Redesigning a minibinder against a RelE/ParE family toxin

The target was a bacterial toxin of the RelE/ParE family, from a type II toxin-antitoxin system. The sequence used may represent just one domain of the protein.

Target sequence: MPIEIVAKGPVRTIAFAECRSGKPAKDFLEGLDPAQERKLRALFKITANHGESGNEQKFKKERGKIWAFKRDQMRVACFRQGNTFFLTHGFLKKEDRWPTAELDRADRIMQEHLASQH

Starting binder, 66 residues: DDDDDEGLPPATRRRRRRRRYTRYFNYYYRQYLLAVAAGTSPEATEAALAYYDIAMFFREELLALA

In silico complex, binder last:
Amino acid sequence: MPIEIVAKGPVRTIAFAECRSGKPAKDFLEGLDPAQERKLRALFKITANHGESGNEQKFKKERGKIWAFKRDQMRVACFRQGNTFFLTHGFLKKEDRWPTAELDRADRIMQEHLASQH
Amino acid sequence: DDDDDEGLPPATRRRRRRRRYTRYFNYYYRQYLLAVAAGTSPEATEAALAYYDIAMFFREELLALA
């Protein structure tokens, strides 16, 4: 099953993780208004070309193997495998901390993706 | 990349990051201007918007460092 690339550069590749329900991060991006989607896609391109940001307002480890891209109220969870970040899903942040359910969801999607790649 | 700045004093790390992000802003803003000059086709417009969004990301980072 082919990996759908979001951004590819000299430092990183950004791709969609796939789980049983499809590609939840792709669904999130496509549900955003065009300006929001462009802002996130720019962040992915920047990461692909220059590596992940050290600024926790843009990129942060949230729990275990789960990292997040952050822009405005938008959050996109991911995990790293090699030089690739696989985007698990996105959501709009309503509170200062992530709901535990979003972290659990990211872990579940990560596990399904990893199982499907064998 | 911030990895090269590890161990430096905070003010030195901020100054190096400011210089690095200024270079990135200048590069991507120049690419935006070139894409605009290439014409108004859908492809040229899409490229211009992509470069503009990347340039503005670094401008926002520079404003936050000020």

The site centred on a helical stretch of the target carrying Arg38, Ala42, Leu43, Lys45, Ile46, Asn49 and His50. Beside it lay the loop residues Glu52, Ser53, Asn55 and Lys58, and Arg71 on a strand, so that a hydrophobic patch was bordered by mostly basic and polar side chains. The starting binder engaged this surface mainly through its third helix, with two tyrosines from its second helix meeting the target's His50. All structures and binding outcomes here are in silico predictions, and none was measured.

1. The first variant changed the binder's Tyr28 to His and Phe58 to Val, and predicted binding weakened relative to the running best, at this point the starting design. Tyr28, on the second helix, had lain against the target's His50 and hydrogen-bonded to it, while Phe58, on the third, had rested on the target's Ile46. The variant could not be placed on the target with confidence. Both new side chains were shorter and may have failed to reach their partners, though the loss could not be assigned to either one.

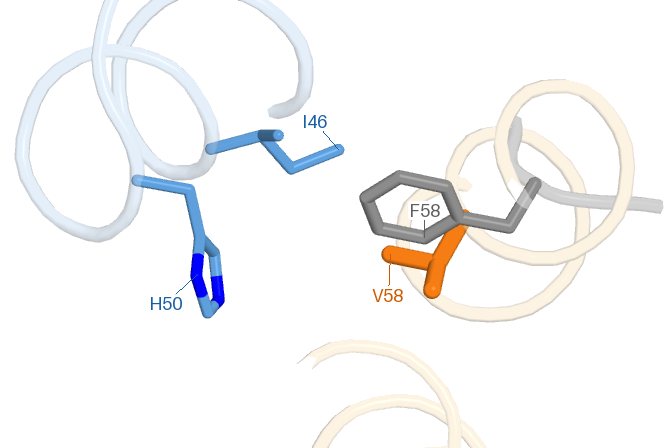
Phe58 to Val near the target's Ile46 and His50, with the old side chain in gray, the new one in orange and target residues in blue. Here and below, any dashes link polar atoms that lie close in one sampled model; only those that persist from model to model count as bonds in the text.

2. The variant with Phe57 to Leu and Glu61 to Gln looked, in the model, like a far worse binder than the running best. Phe57 had sat among the target's Leu43, Ile46 and Lys58. One helical turn along, Glu61 had made a salt bridge to that same lysine and a hydrogen bond to the target's Asn55. No reliable pose emerged. Leucine offers less surface than an aromatic ring and glutamine has no charge, so the pair probably loosened both the hydrophobic and the ionic hold on the lysine.

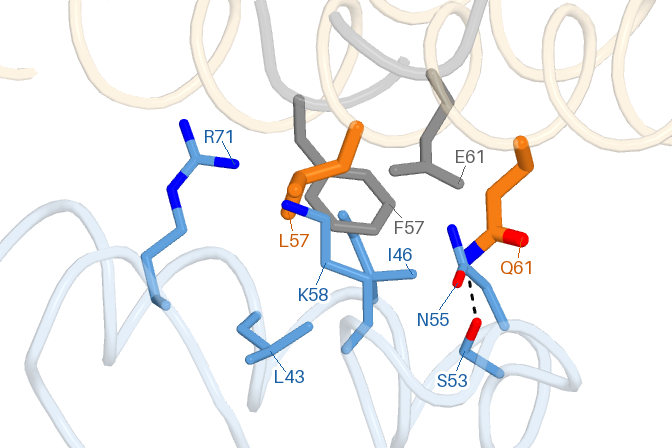
Phe57 to Leu and Glu61 to Gln, with the target's Leu43, Ile46, Ser53, Asn55, Lys58 and Arg71.

3. The variant with Ile54 to Asn and Glu60 to Asp, set against the running best, was predicted to be a much weaker binder of the target. Ile54 had nestled against Ala42, Lys45 and Ile46 on the target's helix, and Glu60 had paired with the target's Arg71. The model found no convincing arrangement for the new complex. An amide is poorly suited to a nonpolar patch, and aspartate holds its charge one methylene closer to the backbone than glutamate does. Either could have been responsible.

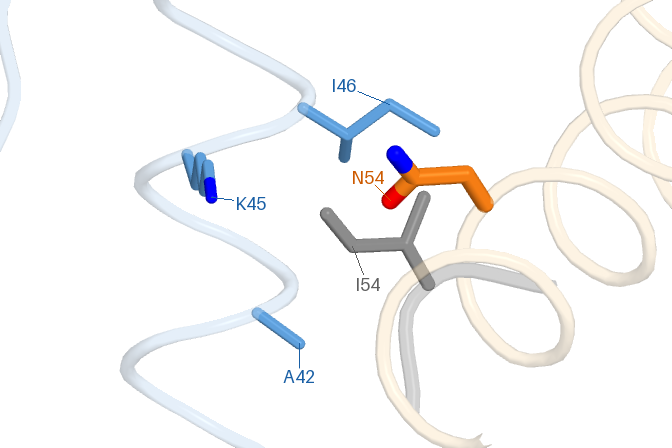
Ile54 to Asn, with the target's Ala42, Lys45 and Ile46.

4. Where Ala50 was changed to Ser, the binder's predicted affinity climbed. The alanine, on the third helix, had only grazed the target's Lys45, whereas the serine formed a hydrogen bond with it. A hydroxyl adds little bulk and can accept a hydrogen bond from a lysine, which plausibly explained the gain. This variant became the running best, and Ser50 was carried forward.

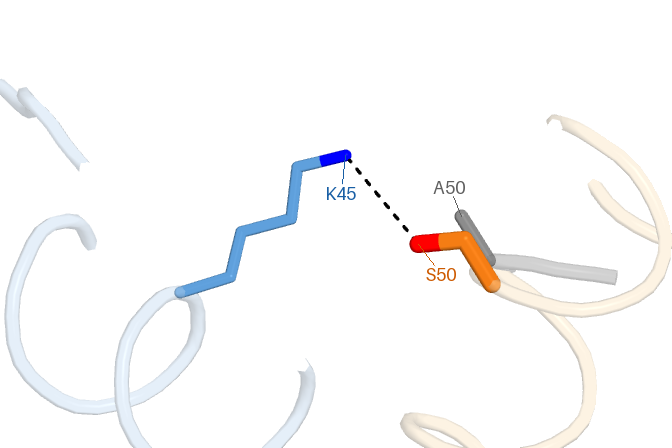
Ala50 to Ser beside the target's Lys45.

5. With Ser50 returned to Ala and Phe57 changed to Tyr, binding would probably be severely compromised. The hydrogen bond to the target's Lys45 disappeared, leaving Ala50 in faint contact with the target's Arg38. Tyr57 kept the phenylalanine's partners, Leu43, Ile46 and Lys58, but the surrounding interface shifted. The binder's Glu60 gained packing and a salt bridge with the target's Lys58, and Glu61 gained a hydrogen bond to the target's Ser53. Meanwhile Ile54 came away from the target's Ala42 and Lys45, and Tyr28 stopped packing against its His50. The drop seemed larger than undoing the serine would explain, suggesting that the tyrosine hydroxyl also disturbed the fit, although it was not tested alone.

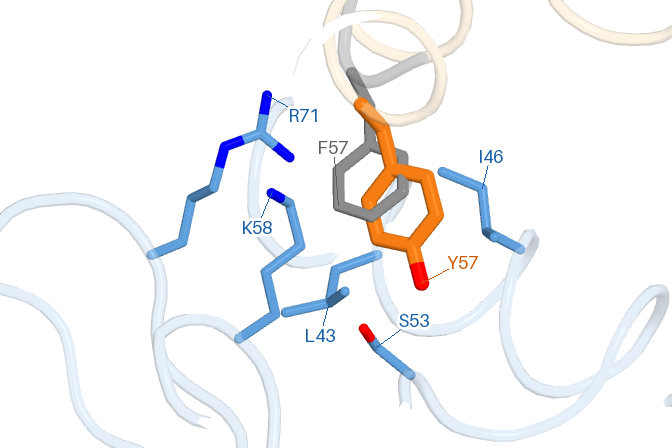
Phe57 to Tyr, with the target's Leu43, Ile46, Ser53, Lys58 and Arg71.

6. Changing Ala64 to Leu was expected to make binding essentially no different. Neither side chain, near the end of the binder's third helix, kept up any contact with the target. The extra hydrophobic surface apparently had nothing to bury itself against, and the running best retained its alanine.

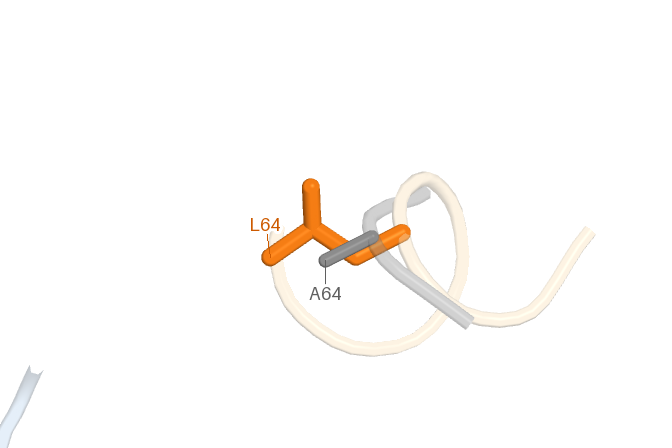
Ala64 to Leu, with no target residue near enough to be drawn.

7. For Ile54 to Glu together with Phe58 to Gly, the predicted binding was greatly weakened relative to the running best. Both original residues had covered the target's Ile46, with Ile54 also touching its Ala42 and Lys45, and Phe58 by now reaching its His50. The variant had no dependable docked position. Glutamate brought a charge to the nonpolar patch, which the nearby lysine evidently did not make up for, while glycine removed the ring and tends to destabilize helices. Their separate effects could not be distinguished.

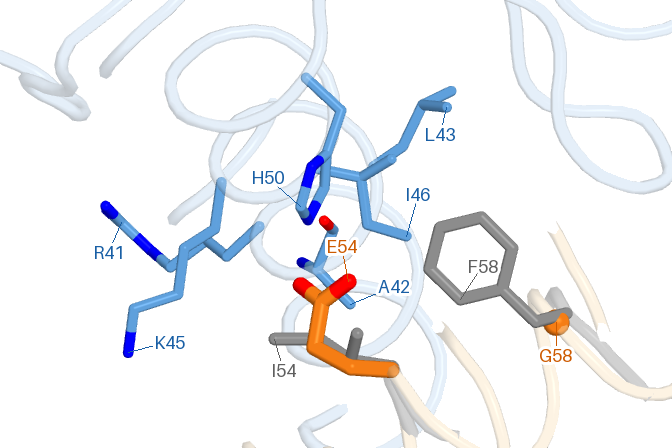
Ile54 to Glu and Phe58 to Gly, laid onto the earlier design's pose, with the target's Arg41, Ala42, Leu43, Lys45, Ile46 and His50.

8. The variant with Leu49 to Ala and Glu60 to Ser looked like a much worse binder than the running best in the prediction. These residues had held opposite ends of the site, Leu49 leaning on the target's Arg38 and Glu60 forming the salt bridge with its Arg71. Again the model could not settle on a pose. Alanine gives little cover to an arginine's long side chain and serine cannot make an ion pair, so the helix may have lost its hold at both ends.

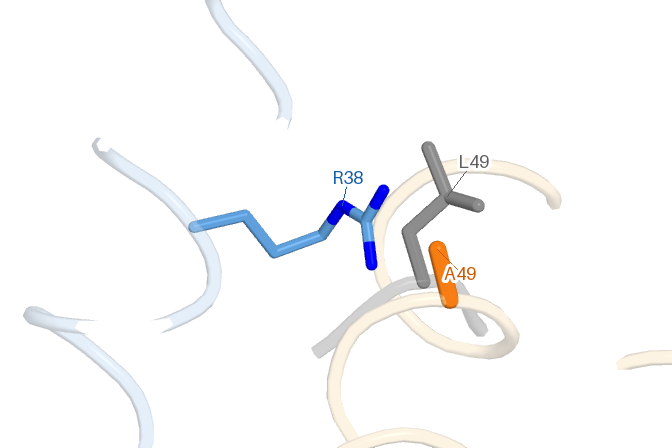
Leu49 to Ala near the target's Arg38.

9. The Ala44 to Ser variant, set against the running best, was computed to be a weaker binder. Position 44, early in the binder's third helix, made no lasting contact with the target as either residue. The only contact change was that the binder's Asp53 began to pack against the target's Arg38. The contacts did not explain the loss, and the replacement was dropped.

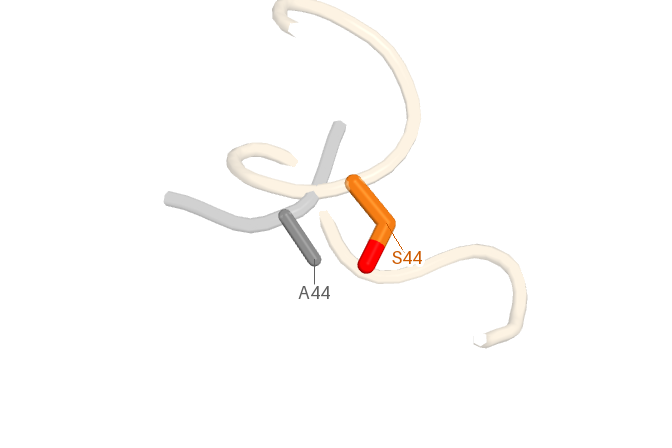
Ala44 to Ser, with no target residue within drawing distance.

10. Where Glu6 was changed to Ala and Asp53 to Ala, predicted affinity rose. Position 6, in the binder's first helix, stayed clear of the target before and after. Asp53 had formed a salt bridge with the target's Arg38, and the alanine only brushed that arginine and the target's Ala42. However, the binder's Glu46 now took over the pairing with Arg38, and Glu60 gained a salt bridge to the target's Lys58. A small nonpolar residue at 53 may have suited the edge of the hydrophobic patch while another carboxylate served the arginine, but a contribution from Ala6 could not be excluded. Both replacements entered the new running best.

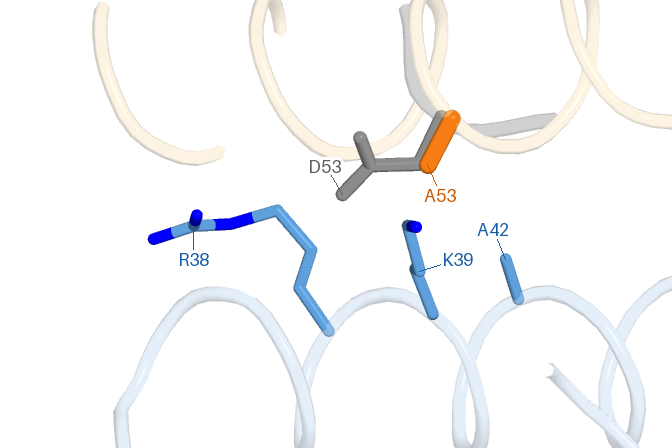
Asp53 to Ala, with the target's Arg38, Lys39 and Ala42.

11. With Asp2 changed to Glu and Arg17 to Lys, binding would probably be improved. In the starting design Asp2 had hydrogen-bonded to the backbone of the target's Gly54, but in the running best it had no stable partner, and the longer glutamate merely skimmed the target's Glu52. Position 17, on the binder's second helix, had no persistent target contact as arginine or lysine. Both replacements conserved charge, and the contacts offered no clear reason for the gain. The two were carried forward together.

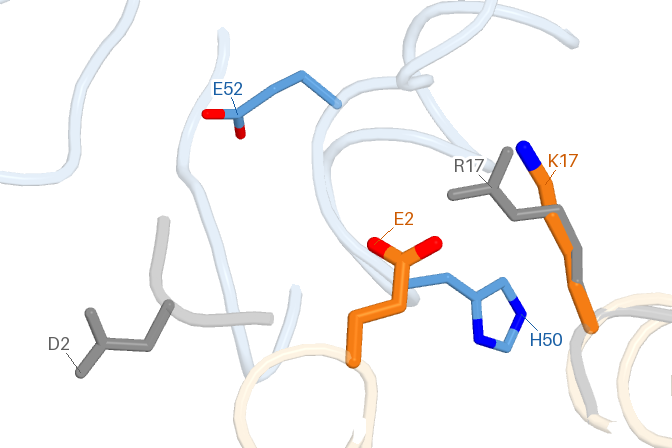
Asp2 to Glu and Arg17 to Lys, with the old binder laid onto the new pose and the target's His50 and Glu52 drawn.

12. Changing Phe58 to Tyr and Glu60 to His was expected to make binding weaker. Tyr58 still lay on the target's Ile46 but no longer met its His50. The binder's His60 had no regular partner, so the salt bridge to the target's Arg71 was gone. Tyr28 also lost its packing against the target's His50, and Glu61 its hydrogen bond to the target's Asn55. Keeping a ring at 58 may have helped preserve a recognizable pose, but the cost could not be divided between the added hydroxyl and the missing charge.

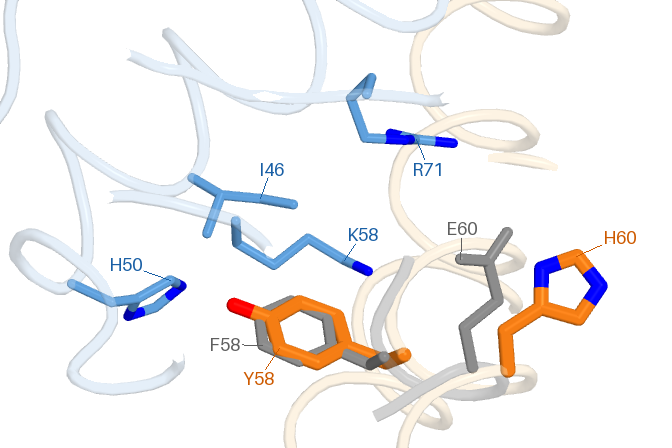
Phe58 to Tyr and Glu60 to His, with the target's Ile46, His50, Lys58 and Arg71.

13. For Glu61 to Phe alone, predicted binding was sharply weakened relative to the running best. The glutamate had packed against and hydrogen-bonded to the target's Asn55 while forming a salt bridge with its Lys58. Phenylalanine managed only to lie against the lysine. As a single replacement, this was direct evidence that position 61 mattered, most likely because this polar loop needed a charged hydrogen-bond acceptor that a ring could not supply.

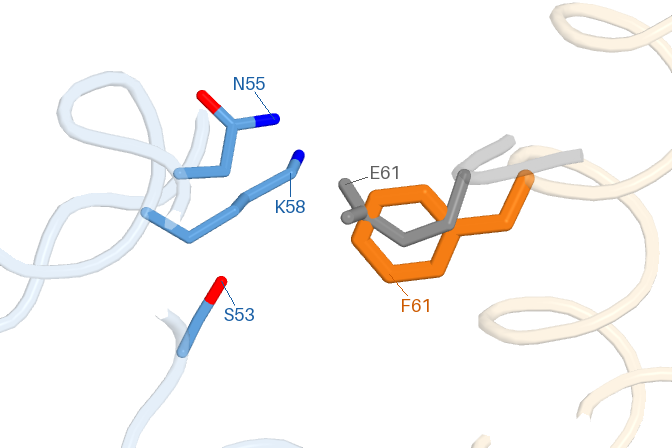
Glu61 to Phe, with the target's Ser53, Asn55 and Lys58.

14. The Asp3 to Glu variant looked, computationally, like neither a better nor a worse binder than the running best. This residue in the binder's acidic first helix had no sustained contact with the target at either length. An extra methylene on an unengaged carboxylate apparently mattered little, and Asp3 stayed.

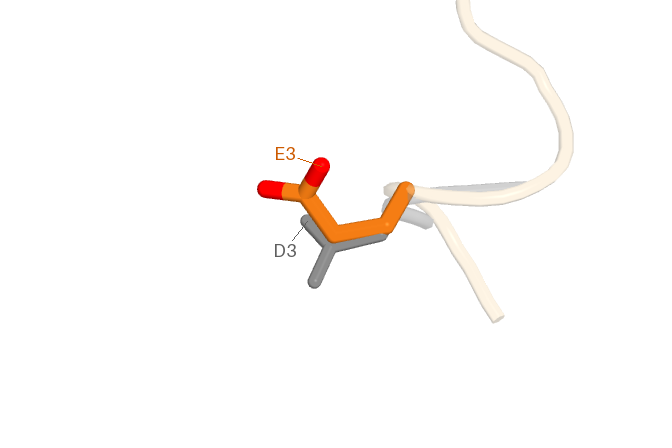
Asp3 to Glu, with no target residue close enough to show.

15. The variant with Ala44 to Asn and Ala64 to Leu, set against the running best, was predicted to be a roughly equivalent binder. Asn44 remained off the interface, as the alanine had been. Leu64 now just reached the target's Asn55, but a glancing contact between a hydrocarbon and a polar side chain would be expected to add little. Neither replacement was kept.

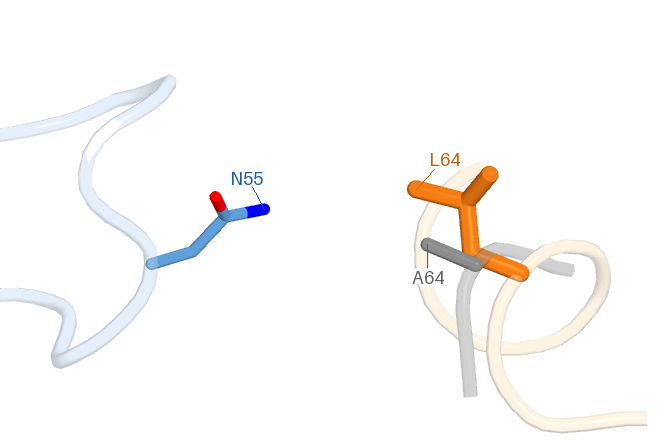
Ala64 to Leu near the target's Asn55.

16. Where Asp3 to Glu was combined with Ala44 to Asn, the binder's modelled affinity was preserved. Neither position engaged the target consistently before or after. Each replacement had already appeared in a neutral variant, and pairing them revealed no joint benefit, so the running best stood.

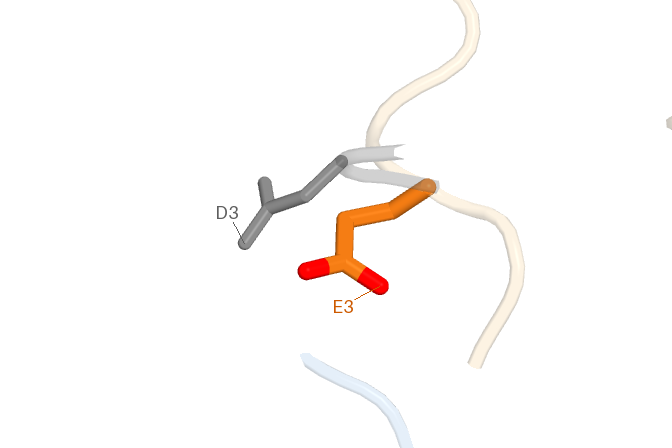
Asp3 to Glu, with the old binder laid onto the new pose and no target residue near enough to appear.

17. With only Ala44 changed to Asn, binding would probably be untouched. Once more the position had no enduring contact with the target, and the alanine was retained. Since asparagine was tolerated here, the earlier loss with serine, in a different running best, could not simply be blamed on polarity and remained unexplained.

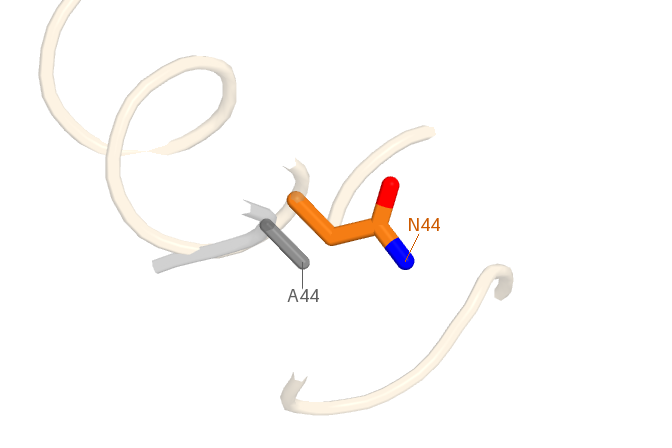
Ala44 to Asn, with no target residue in drawing range.

18. Changing Phe58 to Asp was expected to make binding far weaker. The ring had spanned the target's Ile46 and His50, and with aspartate in its place the model gave no trustworthy complex. A short, charged side chain is costly to bury against an isoleucine and cannot cover the same surface. This replacement isolated position 58 and agreed with the paired variants containing valine, glycine or tyrosine there, all of which had also fared worse.

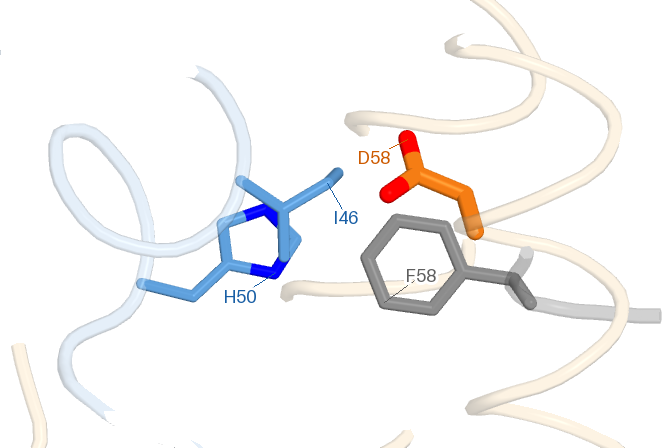
Phe58 to Asp, with the target's Ile46 and His50.

The best design overall was variant 11. It differed from the start by Asp2 to Glu, Glu6 to Ala, Arg17 to Lys, Ala50 to Ser and Asp53 to Ala. It was predicted to bind far better than the starting design, and its interface was modelled with confidence.

Final sequence: DEDDDAGLPPATRRRRKRRRYTRYFNYYYRQYLLAVAAGTSPEATEAALSYYAIAMFFREELLALA

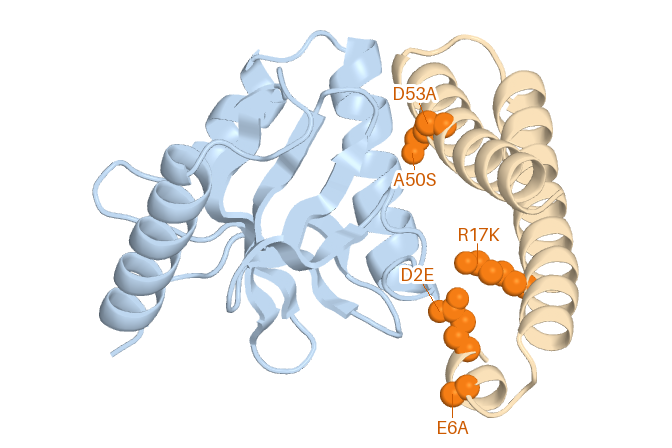
The whole final complex, with the target in pale blue, the binder in pale orange and the side chains that differ from the start as orange spheres.

For this target, the predictions favored a helix with a hydrophobic centre and acidic ends. At the centre, the binder's Ile54, Phe57 and Phe58 surrounded the target's Ile46 and between them reached its Ala42, Leu43, Lys45, His50 and Lys58. From the second helix, Tyr24 and Tyr28 also lay against the target's His50, with Tyr28 adding a hydrogen bond. At one end, the favored residues were glutamate at 61, for the target's Asn55 and Lys58, and glutamate at 60, for its Arg71. At the other, the binder's Glu46 paired with the target's Arg38 while Leu49 and a small Ala53 lay against that arginine, and Ser50 hydrogen-bonded to the target's Lys45.

The evidence was clearest for Ser50, Phe58 and Glu61, each tested alone. Support for the other interface residues came from paired replacements or from contacts only. The predictions argued against smaller or more polar side chains at 54, 57 and 58, even tyrosine in place of phenylalanine, and against shortening Glu60 or removing the charge at 60 or 61. The replacements tried at 3, 44 and 64 offered no predicted gain, and the part played by those kept at 2, 6 and 17 remained uncertain.